# Designing a minibinder for an archaeal Roadblock/LAMTOR2 protein

The target is a Roadblock/LAMTOR2 domain-containing protein from a Euryarchaeota archaeon: MIRSERMVRGRTTSMMEDPPLEIRVPSADDAMGRTLDLLANEITSVRALVVGDRSGLPIASAFRSPTSLTTTAMATLALSAATKVTSSLNLPDPTDILIEAGTSRVLVRLLGNGFTLTSVFSLDENLGLVKLAMEARGREIREILDEMA

The starting design is a minibinder of 91 residues: RFKLEGYDEEVYERIVKRLHRRVVEELEEENGEELSREDRVDVLVIILFGDEEFIKIIAEKFGKSPDELIEQIEERLEEVVEEVEEEAEEQ

Predicted structure:
Amino acid sequence: MIRSERMVRGRTTSMMEDPPLEIRVPSADDAMGRTLDLLANEITSVRALVVGDRSGLPIASAFRSPTSLTTTAMATLALSAATKVTSSLNLPDPTDILIEAGTSRVLVRLLGNGFTLTSVFSLDENLGLVKLAMEARGREIREILDEMA
Amino acid sequence: RFKLEGYDEEVYERIVKRLHRRVVEELEEENGEELSREDRVDVLVIILFGDEEFIKIIAEKFGKSPDELIEQIEERLEEVVEEVEEEAEEQ
Repeated sequence: MIRSERMVRGRTTSMMEDPPLEIRVPSADDAMGRTLDLLANEITSVRALVVGDRSGLPIASAFRSPTSLTTTAMATLALSAATKVTSSLNLPDPTDILIEAGTSRVLVRLLGNGFTLTSVFSLDENLGLVKLAMEARGREIREILDEMA
Repeated sequence: RFKLEGYDEEVYERIVKRLHRRVVEELEEENGEELSREDRVDVLVIILFGDEEFIKIIAEKFGKSPDELIEQIEERLEEVVEEVEEEAEEQ
């Protein structure tokens, strides 16, 4: 028998808020967390910020959110499709994927070796500045990921 | 869709990650080589959404009927759920 869809998660969703009831304190031993926190401060409207592996599974997030798993899976699926588009046109692999949906943007940045960095933020943000911040923090995240291997 | 009941987000994510790893490892053993990134993503999409088209694609690639692939995933899910639930009781 196929198991039922998850029915418990609805109340844990908190889009732009801090994790529930705990005061967030940056860890001195957690370089990934510090880097994500810096990026979250650079993109002031950000409400999701997630690092994903090659398979689309989340490695780290700046927010405690029940959507991290779906976000990285969706980002990785989009990467596969975008890579097929660029390959069929004899272009290099994509560097970014941008999605505009209503008043929000989703930016997926490829970090290399299949890793991704995904942010969800308001259309009010300066996209050029977001891209620069994602590029800079993305390089730092990639160095951290490489050291963990 | 391979649906899961009564789990909070952390437990749900643990189940999905472990299930994905088990299914991928089993397919790699049967096929004798590592799965591509696209295949790994497709397996994840199957687990998360139960997408019939992705099931057909992966099943065909690995010489299985769609039902055989579904059964394989369900068997691993039963194992993973039992393991994760036992770990939660120990905490």

The site on the target combines a helical stretch from P66 to K84 with loops that include R54 to P58, R64 and S65, and a few residues near the N-terminus. It offers nonpolar side chains such as L57, L69, M74 and L77, as well as the positive charges of R54, R64 and K84.

All structures and binding outcomes here are computational estimates, and none has been measured. Each trial changes the parent, meaning the best design so far, and is compared with it.

## Y7L

What happens when Y7, in a binder loop, becomes leucine?

Y7L is expected to make little difference. The starting design has no reliable placement on the target, and in the variant L7 finds no lasting partner. Trading an aromatic ring for a branched aliphatic side chain brings no evident benefit here, so the starting design remains the parent.

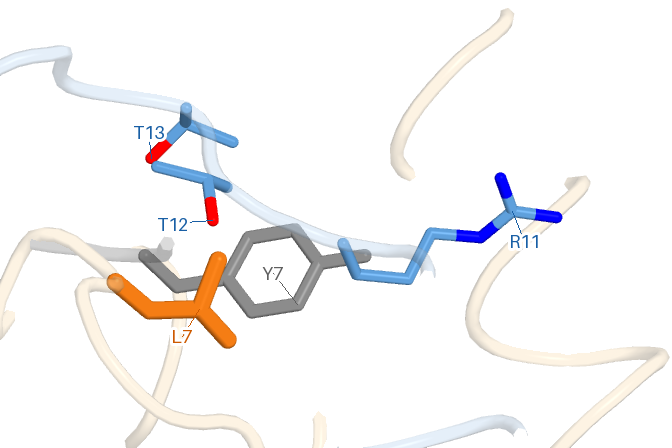
Y7L with target R11, T12 and T13, the old binder laid onto the new pose, showing the old side chain in gray, the new one in orange and target residues in blue. These views use one predicted model apiece and draw its polar contacts as dashes; the text follows the consensus of the predictions, so the two can differ.

## L44N

How does the design fare with asparagine in place of L44, in the binder's second helix?

L44N outperforms the parent in silico. Where the starting design has no settled position, N44 now hydrogen bonds to the backbone of target S55 and G56 and rests against target L57. Asparagine is close to leucine in size, but its amide can pair with the backbone groups that a loop leaves available. These directional bonds probably help fix the binder in one orientation. L44N is carried forward.

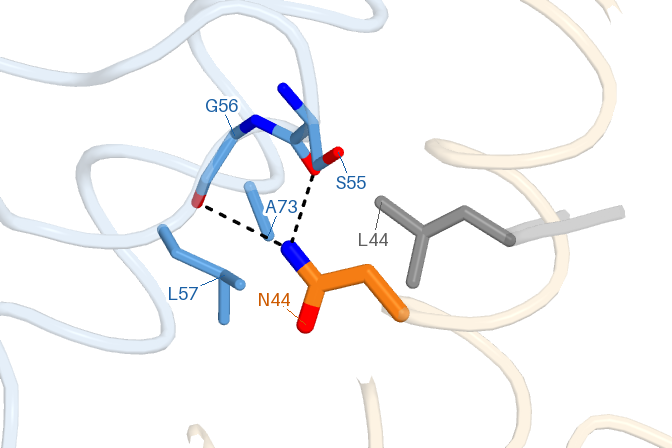
L44N with target S55, G56, L57 and A73.

## V41F

What does phenylalanine do in place of binder V41, one helical turn from N44?

V41F is expected to hurt badly. In the parent, V41 sits against target S55, T76 and L77, touching both loop and helix. With phenylalanine there, the binder can no longer be placed with confidence. The likely reason is that a space suited to valine cannot take a large ring. V41 stays.

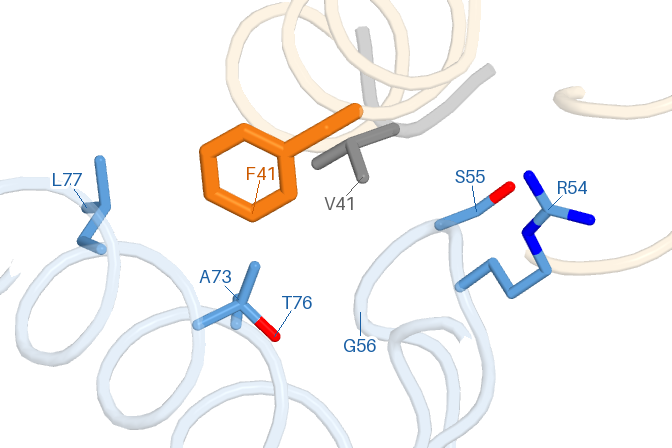
V41F with target R54, S55, G56, A73, T76 and L77.

## F49I

And if F49, further along the same binder helix, becomes isoleucine?

F49I underperforms in silico by a wide margin. The parent's ring lies against target T70 and M74, whereas the variant has no dependable binding position. Isoleucine is also hydrophobic, so the position seems to need more than a nonpolar surface, perhaps the reach and flat face of a ring, which often pairs well with methionine. The change is dropped.

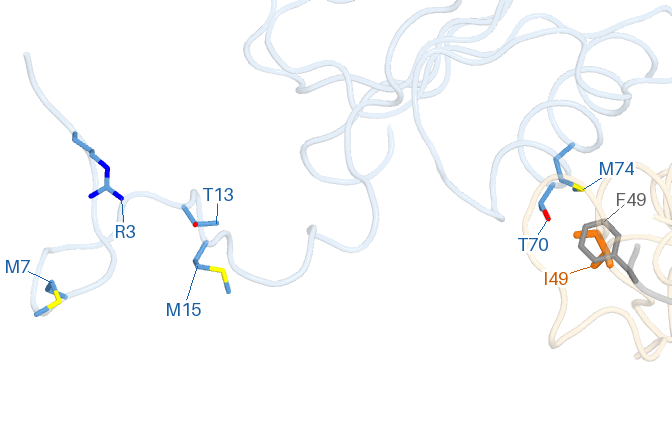
F49I with target residues including M7, M15, T70 and M74.

## E9A/F49K

What comes of pairing alanine at binder position 9 with lysine at position 49?

E9A/F49K is expected to hurt a great deal. In the parent, E9 of the first helix touches target R64, S65 and P66 and hydrogen bonds to the S65 backbone. Alanine's side chain cannot make that bond, and lysine puts a charge where the ring meets target T70 and M74. The variant's placement becomes uncertain. Losing F49 could be enough to explain this, given F49I, so the effect of E9A is unknown. Neither is kept.

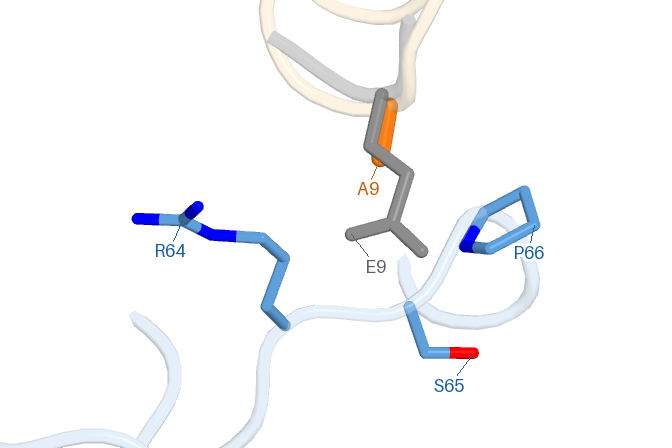
E9A with target R64, S65 and P66, the variant laid onto the parent's pose.

## E5A/F49D

How about alanine for the binder's loop residue E5, together with aspartate for F49?

In silico, E5A/F49D underperforms severely, leaving no well-defined complex. Binder E5 has no consistent contact with the target, so suspicion falls on F49D, although the trial does not isolate it. Short, charged aspartate is a poor chemical substitute for a ring against target T70 and M74. The parent is unchanged.

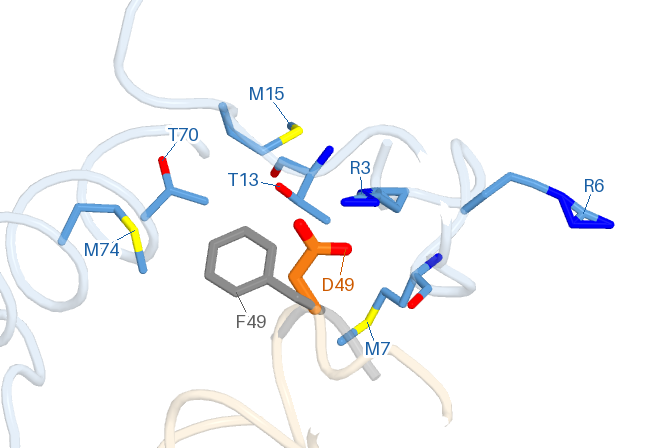
F49D with target residues including T70 and M74, the variant laid onto the parent's pose.

## R37L

What follows when leucine replaces R37 in the binder's second helix?

R37L is expected to hurt substantially. Binder R37 lies against target R54 in the parent, and with leucine the binder finds no clear position. A purely nonpolar side chain may be a poor neighbor for that charged loop residue, though this contact hardly explains so large a loss. The change is discarded.

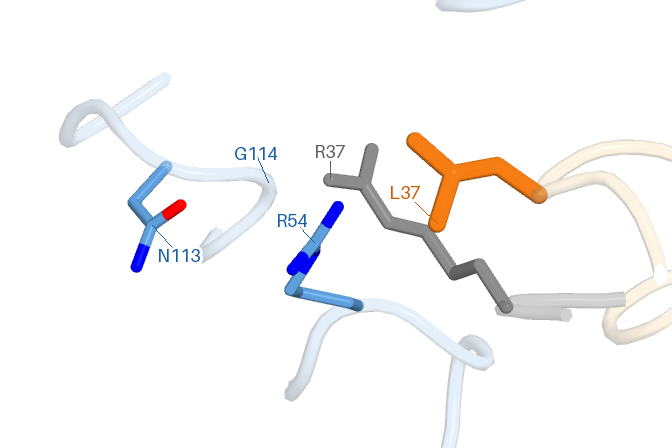
R37L with target R54, N113 and G114.

## E5Y/I47P

What is the effect of tyrosine at binder position 5 and proline at position 47?

E5Y/I47P heavily underperforms the parent in silico. Neither original residue is in steady contact with the target, yet the variant loses its defined placement. I47 lies in the second helix, among the binder's interface residues V41, N44 and F49. Proline cannot donate a backbone hydrogen bond and may distort that helix, although a contribution from E5Y cannot be excluded. Both are left behind.

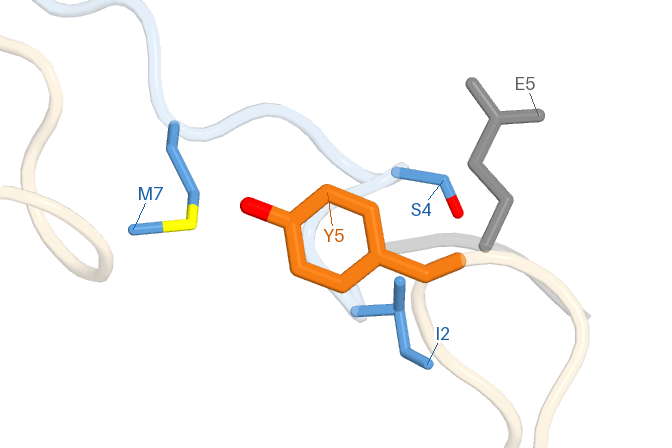
E5Y with target I2, S4 and M7, the variant laid onto the parent's pose.

## E13R/F54R

How does the binder respond to arginines at E13, in its first helix, and F54, in its third?

E13R/F54R is expected to hurt. The binder shifts, and its residue 13 moves from target P58 to target L69. Binder residue 54 still meets target L77, but offers that leucine a flexible, charged side chain in place of a ring. This poorer match may be responsible, as may the added positive charge near a site with arginines of its own. Neither change is adopted.

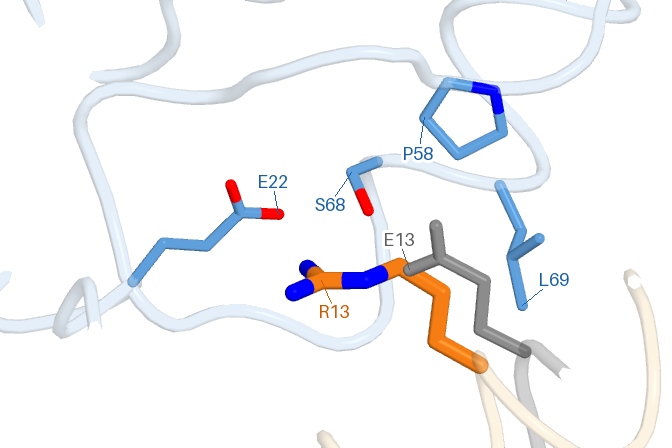
E13R with target E22, P58, S68 and L69.

## E9Y/V45I

What happens with tyrosine for binder E9 and isoleucine for binder V45?

E9Y/V45I is expected to help. Y9 gives up the glutamate's backbone hydrogen bond but keeps contact with target R64, S65 and P66 and also reaches L69. In the second helix, I45 retains valine's contact with target L77 and adds A73. The pose adjusts, bringing binder Y12 against target P66. Broader nonpolar packing plausibly explains the gain, though it cannot be assigned to either change alone. Both enter the parent.

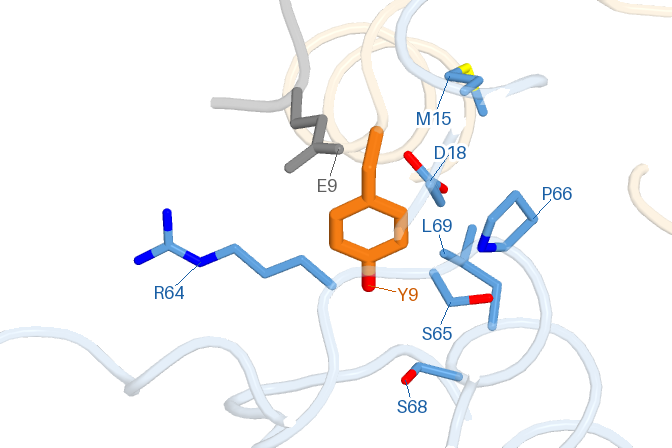
E9Y with target residues including R64, S65, P66, S68 and L69.

## R37D

What does aspartate do in place of binder R37?

R37D outperforms the parent in silico. In this parent, R37 touches target R54 and hydrogen bonds to its backbone, keeping like charges close together. D37 loses that bond but, as the binder shifts, stays against R54 and forms a salt bridge with it. Taken with R37L, this suggests that the position prefers a polar side chain, and best of all one that complements the target's charge. R37D is kept.

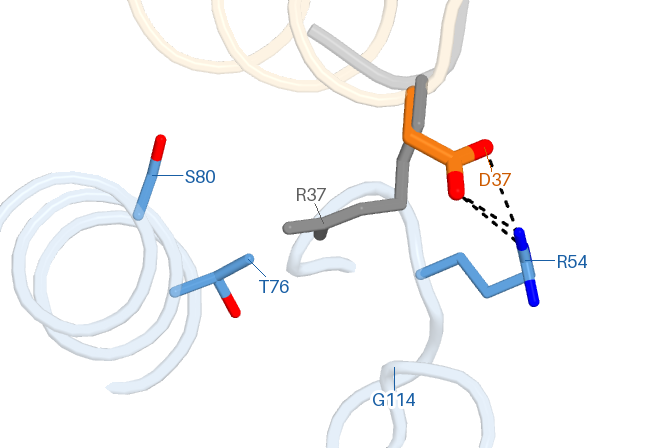
R37D with target R54, T76, S80 and G114.

## D8N

What if D8, in a binder loop, becomes its neutral counterpart asparagine?

D8N performs about as well as the parent in silico. The pose moves, but neither side chain engages the target consistently, which suggests that this charge matters little to the interface. The parent keeps D8.

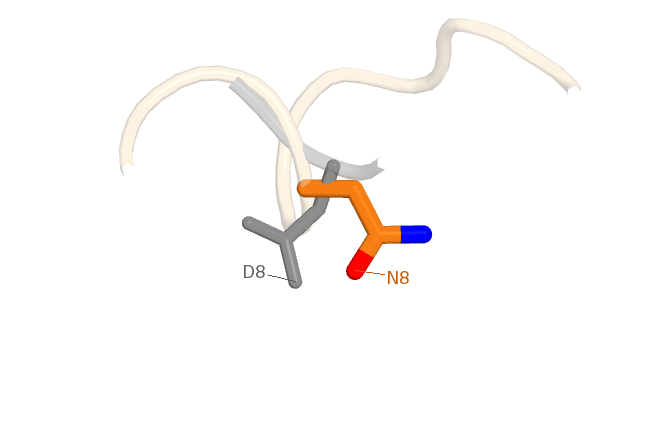
D8N, with the old binder laid onto the new pose and no target residue near enough to draw.

## E5D/E89D

How does shortening binder E5 and E89 to aspartate affect the design?

E5D/E89D is expected neither to help nor to hurt. Binder D5 just grazes target R3, while position 89, in the fourth helix, loses a faint contact with target R6. Both charges are preserved, and such marginal contacts appear to count for little. The parent stays as it is.

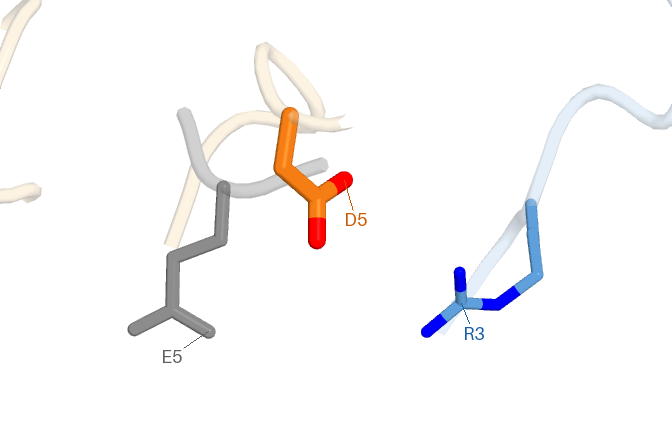
E5D with target R3.

## E10D/E13A

What results from aspartate at position 10 and alanine at position 13 of the binder's first helix?

In silico, E10D/E13A outperforms the parent. D10 preserves the salt bridge to target R64 without the glutamate's additional packing. A13 stays against target L69 but no longer reaches P58, and as the binder shifts, its Y9 leaves target P66.

These lost contacts do not explain the gain. Smaller side chains may let the helix settle more comfortably, and alanine both favors helices and suits a leucine neighbor, but neither change is tested alone. The pair is carried forward.

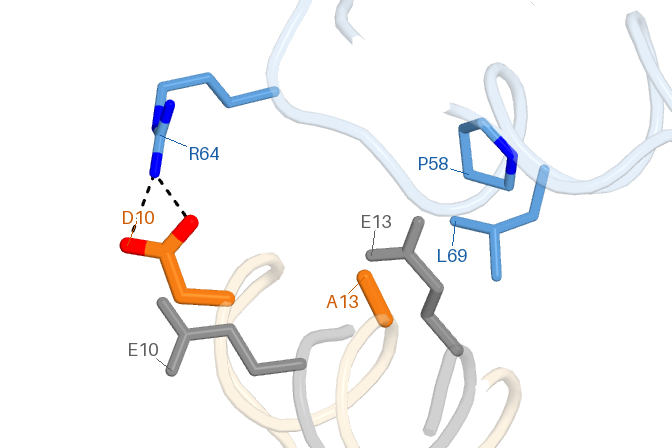
E13A and E10D with target P58, R64 and L69.

## F2Y/Y9N

Where do tyrosine for binder F2 and asparagine for binder Y9 leave the design?

F2Y/Y9N is expected to hurt severely. The parent's Y9 lies across target R64, S65, S68 and L69, whereas N9 holds no stable contact. The binder takes a different pose, in which its previously unengaged loop position 2 meets target D30, M32 and M148, outside the site. Losing the ring at position 9 may release the first helix, or Y2 may favor the other arrangement. Neither change is retained.

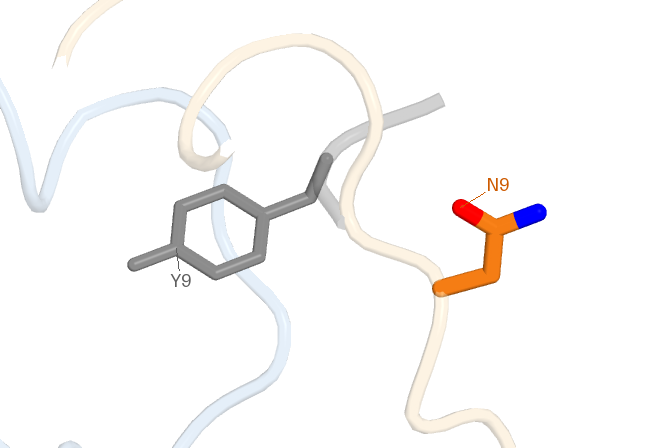
Y9N, with the old binder laid onto the new pose and no target residue close enough to show.

## Y12F

What happens when binder Y12 loses its hydroxyl and becomes phenylalanine?

Y12F comes out roughly level with the parent in silico. Although the pose shifts, either ring rests on target P66 and L69. The ring therefore seems to supply the contact, with little help from the hydroxyl. Y12 remains.

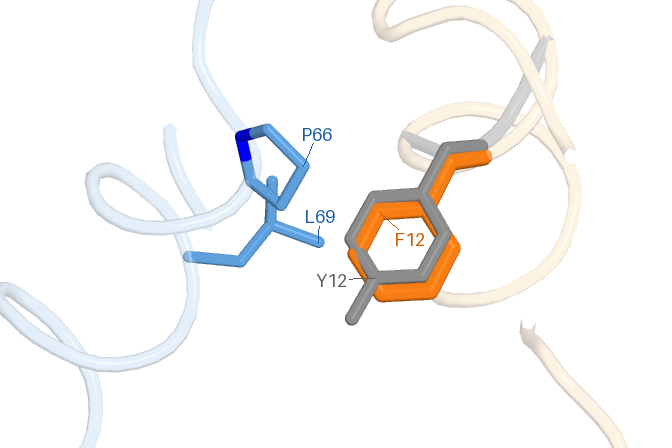
Y12F with target P66 and L69.

## The resulting design

The best design overall carries E9Y/E10D/E13A/R37D/L44N/V45I. It far outperforms the start in silico, and its interface is predicted with confidence.

Its sequence is: RFKLEGYDYDVYARIVKRLHRRVVEELEEENGEELSDEDRVDVNIIILFGDEEFIKIIAEKFGKSPDELIEQIEERLEEVVEEVEEEAEEQ

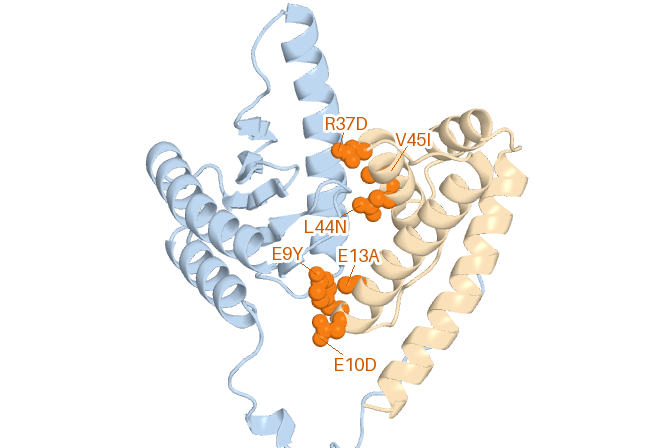
The whole final complex, with the target in pale blue, the binder in pale orange and side chains that differ from the start as orange spheres.

## What does this target want from a binder?

The predictions favor a second helix that meets the target's loop with polar groups and the target's helix with nonpolar ones. An amide at binder position 44 pairs with the backbone of target S55 and G56, and an acid at 37 complements target R54. Each is supported by a single change. Alongside them, the favored binder has compact V41, aromatic F49 against target T70 and M74, and I45 against target A73 and L77. Binder F54 adds a ring from the third helix.

On the first helix, the predictions favor aromatic rings at 9 and 12 and a small residue at 13, all gathered around target L69, with an acid at 10 for target R64. The evidence for positions 9, 10, 13, 45 and 54 comes from paired changes and is less certain.

The modelled results argue against a bulky ring at binder position 41, leucine at 37 and loss of the ring at 49. More tentatively, they discourage proline within the second helix, arginines at 13 and 54, and a short side chain at 9. Modest changes at binder positions 5, 7, 8 and 89, which scarcely engage the target, are expected to offer little.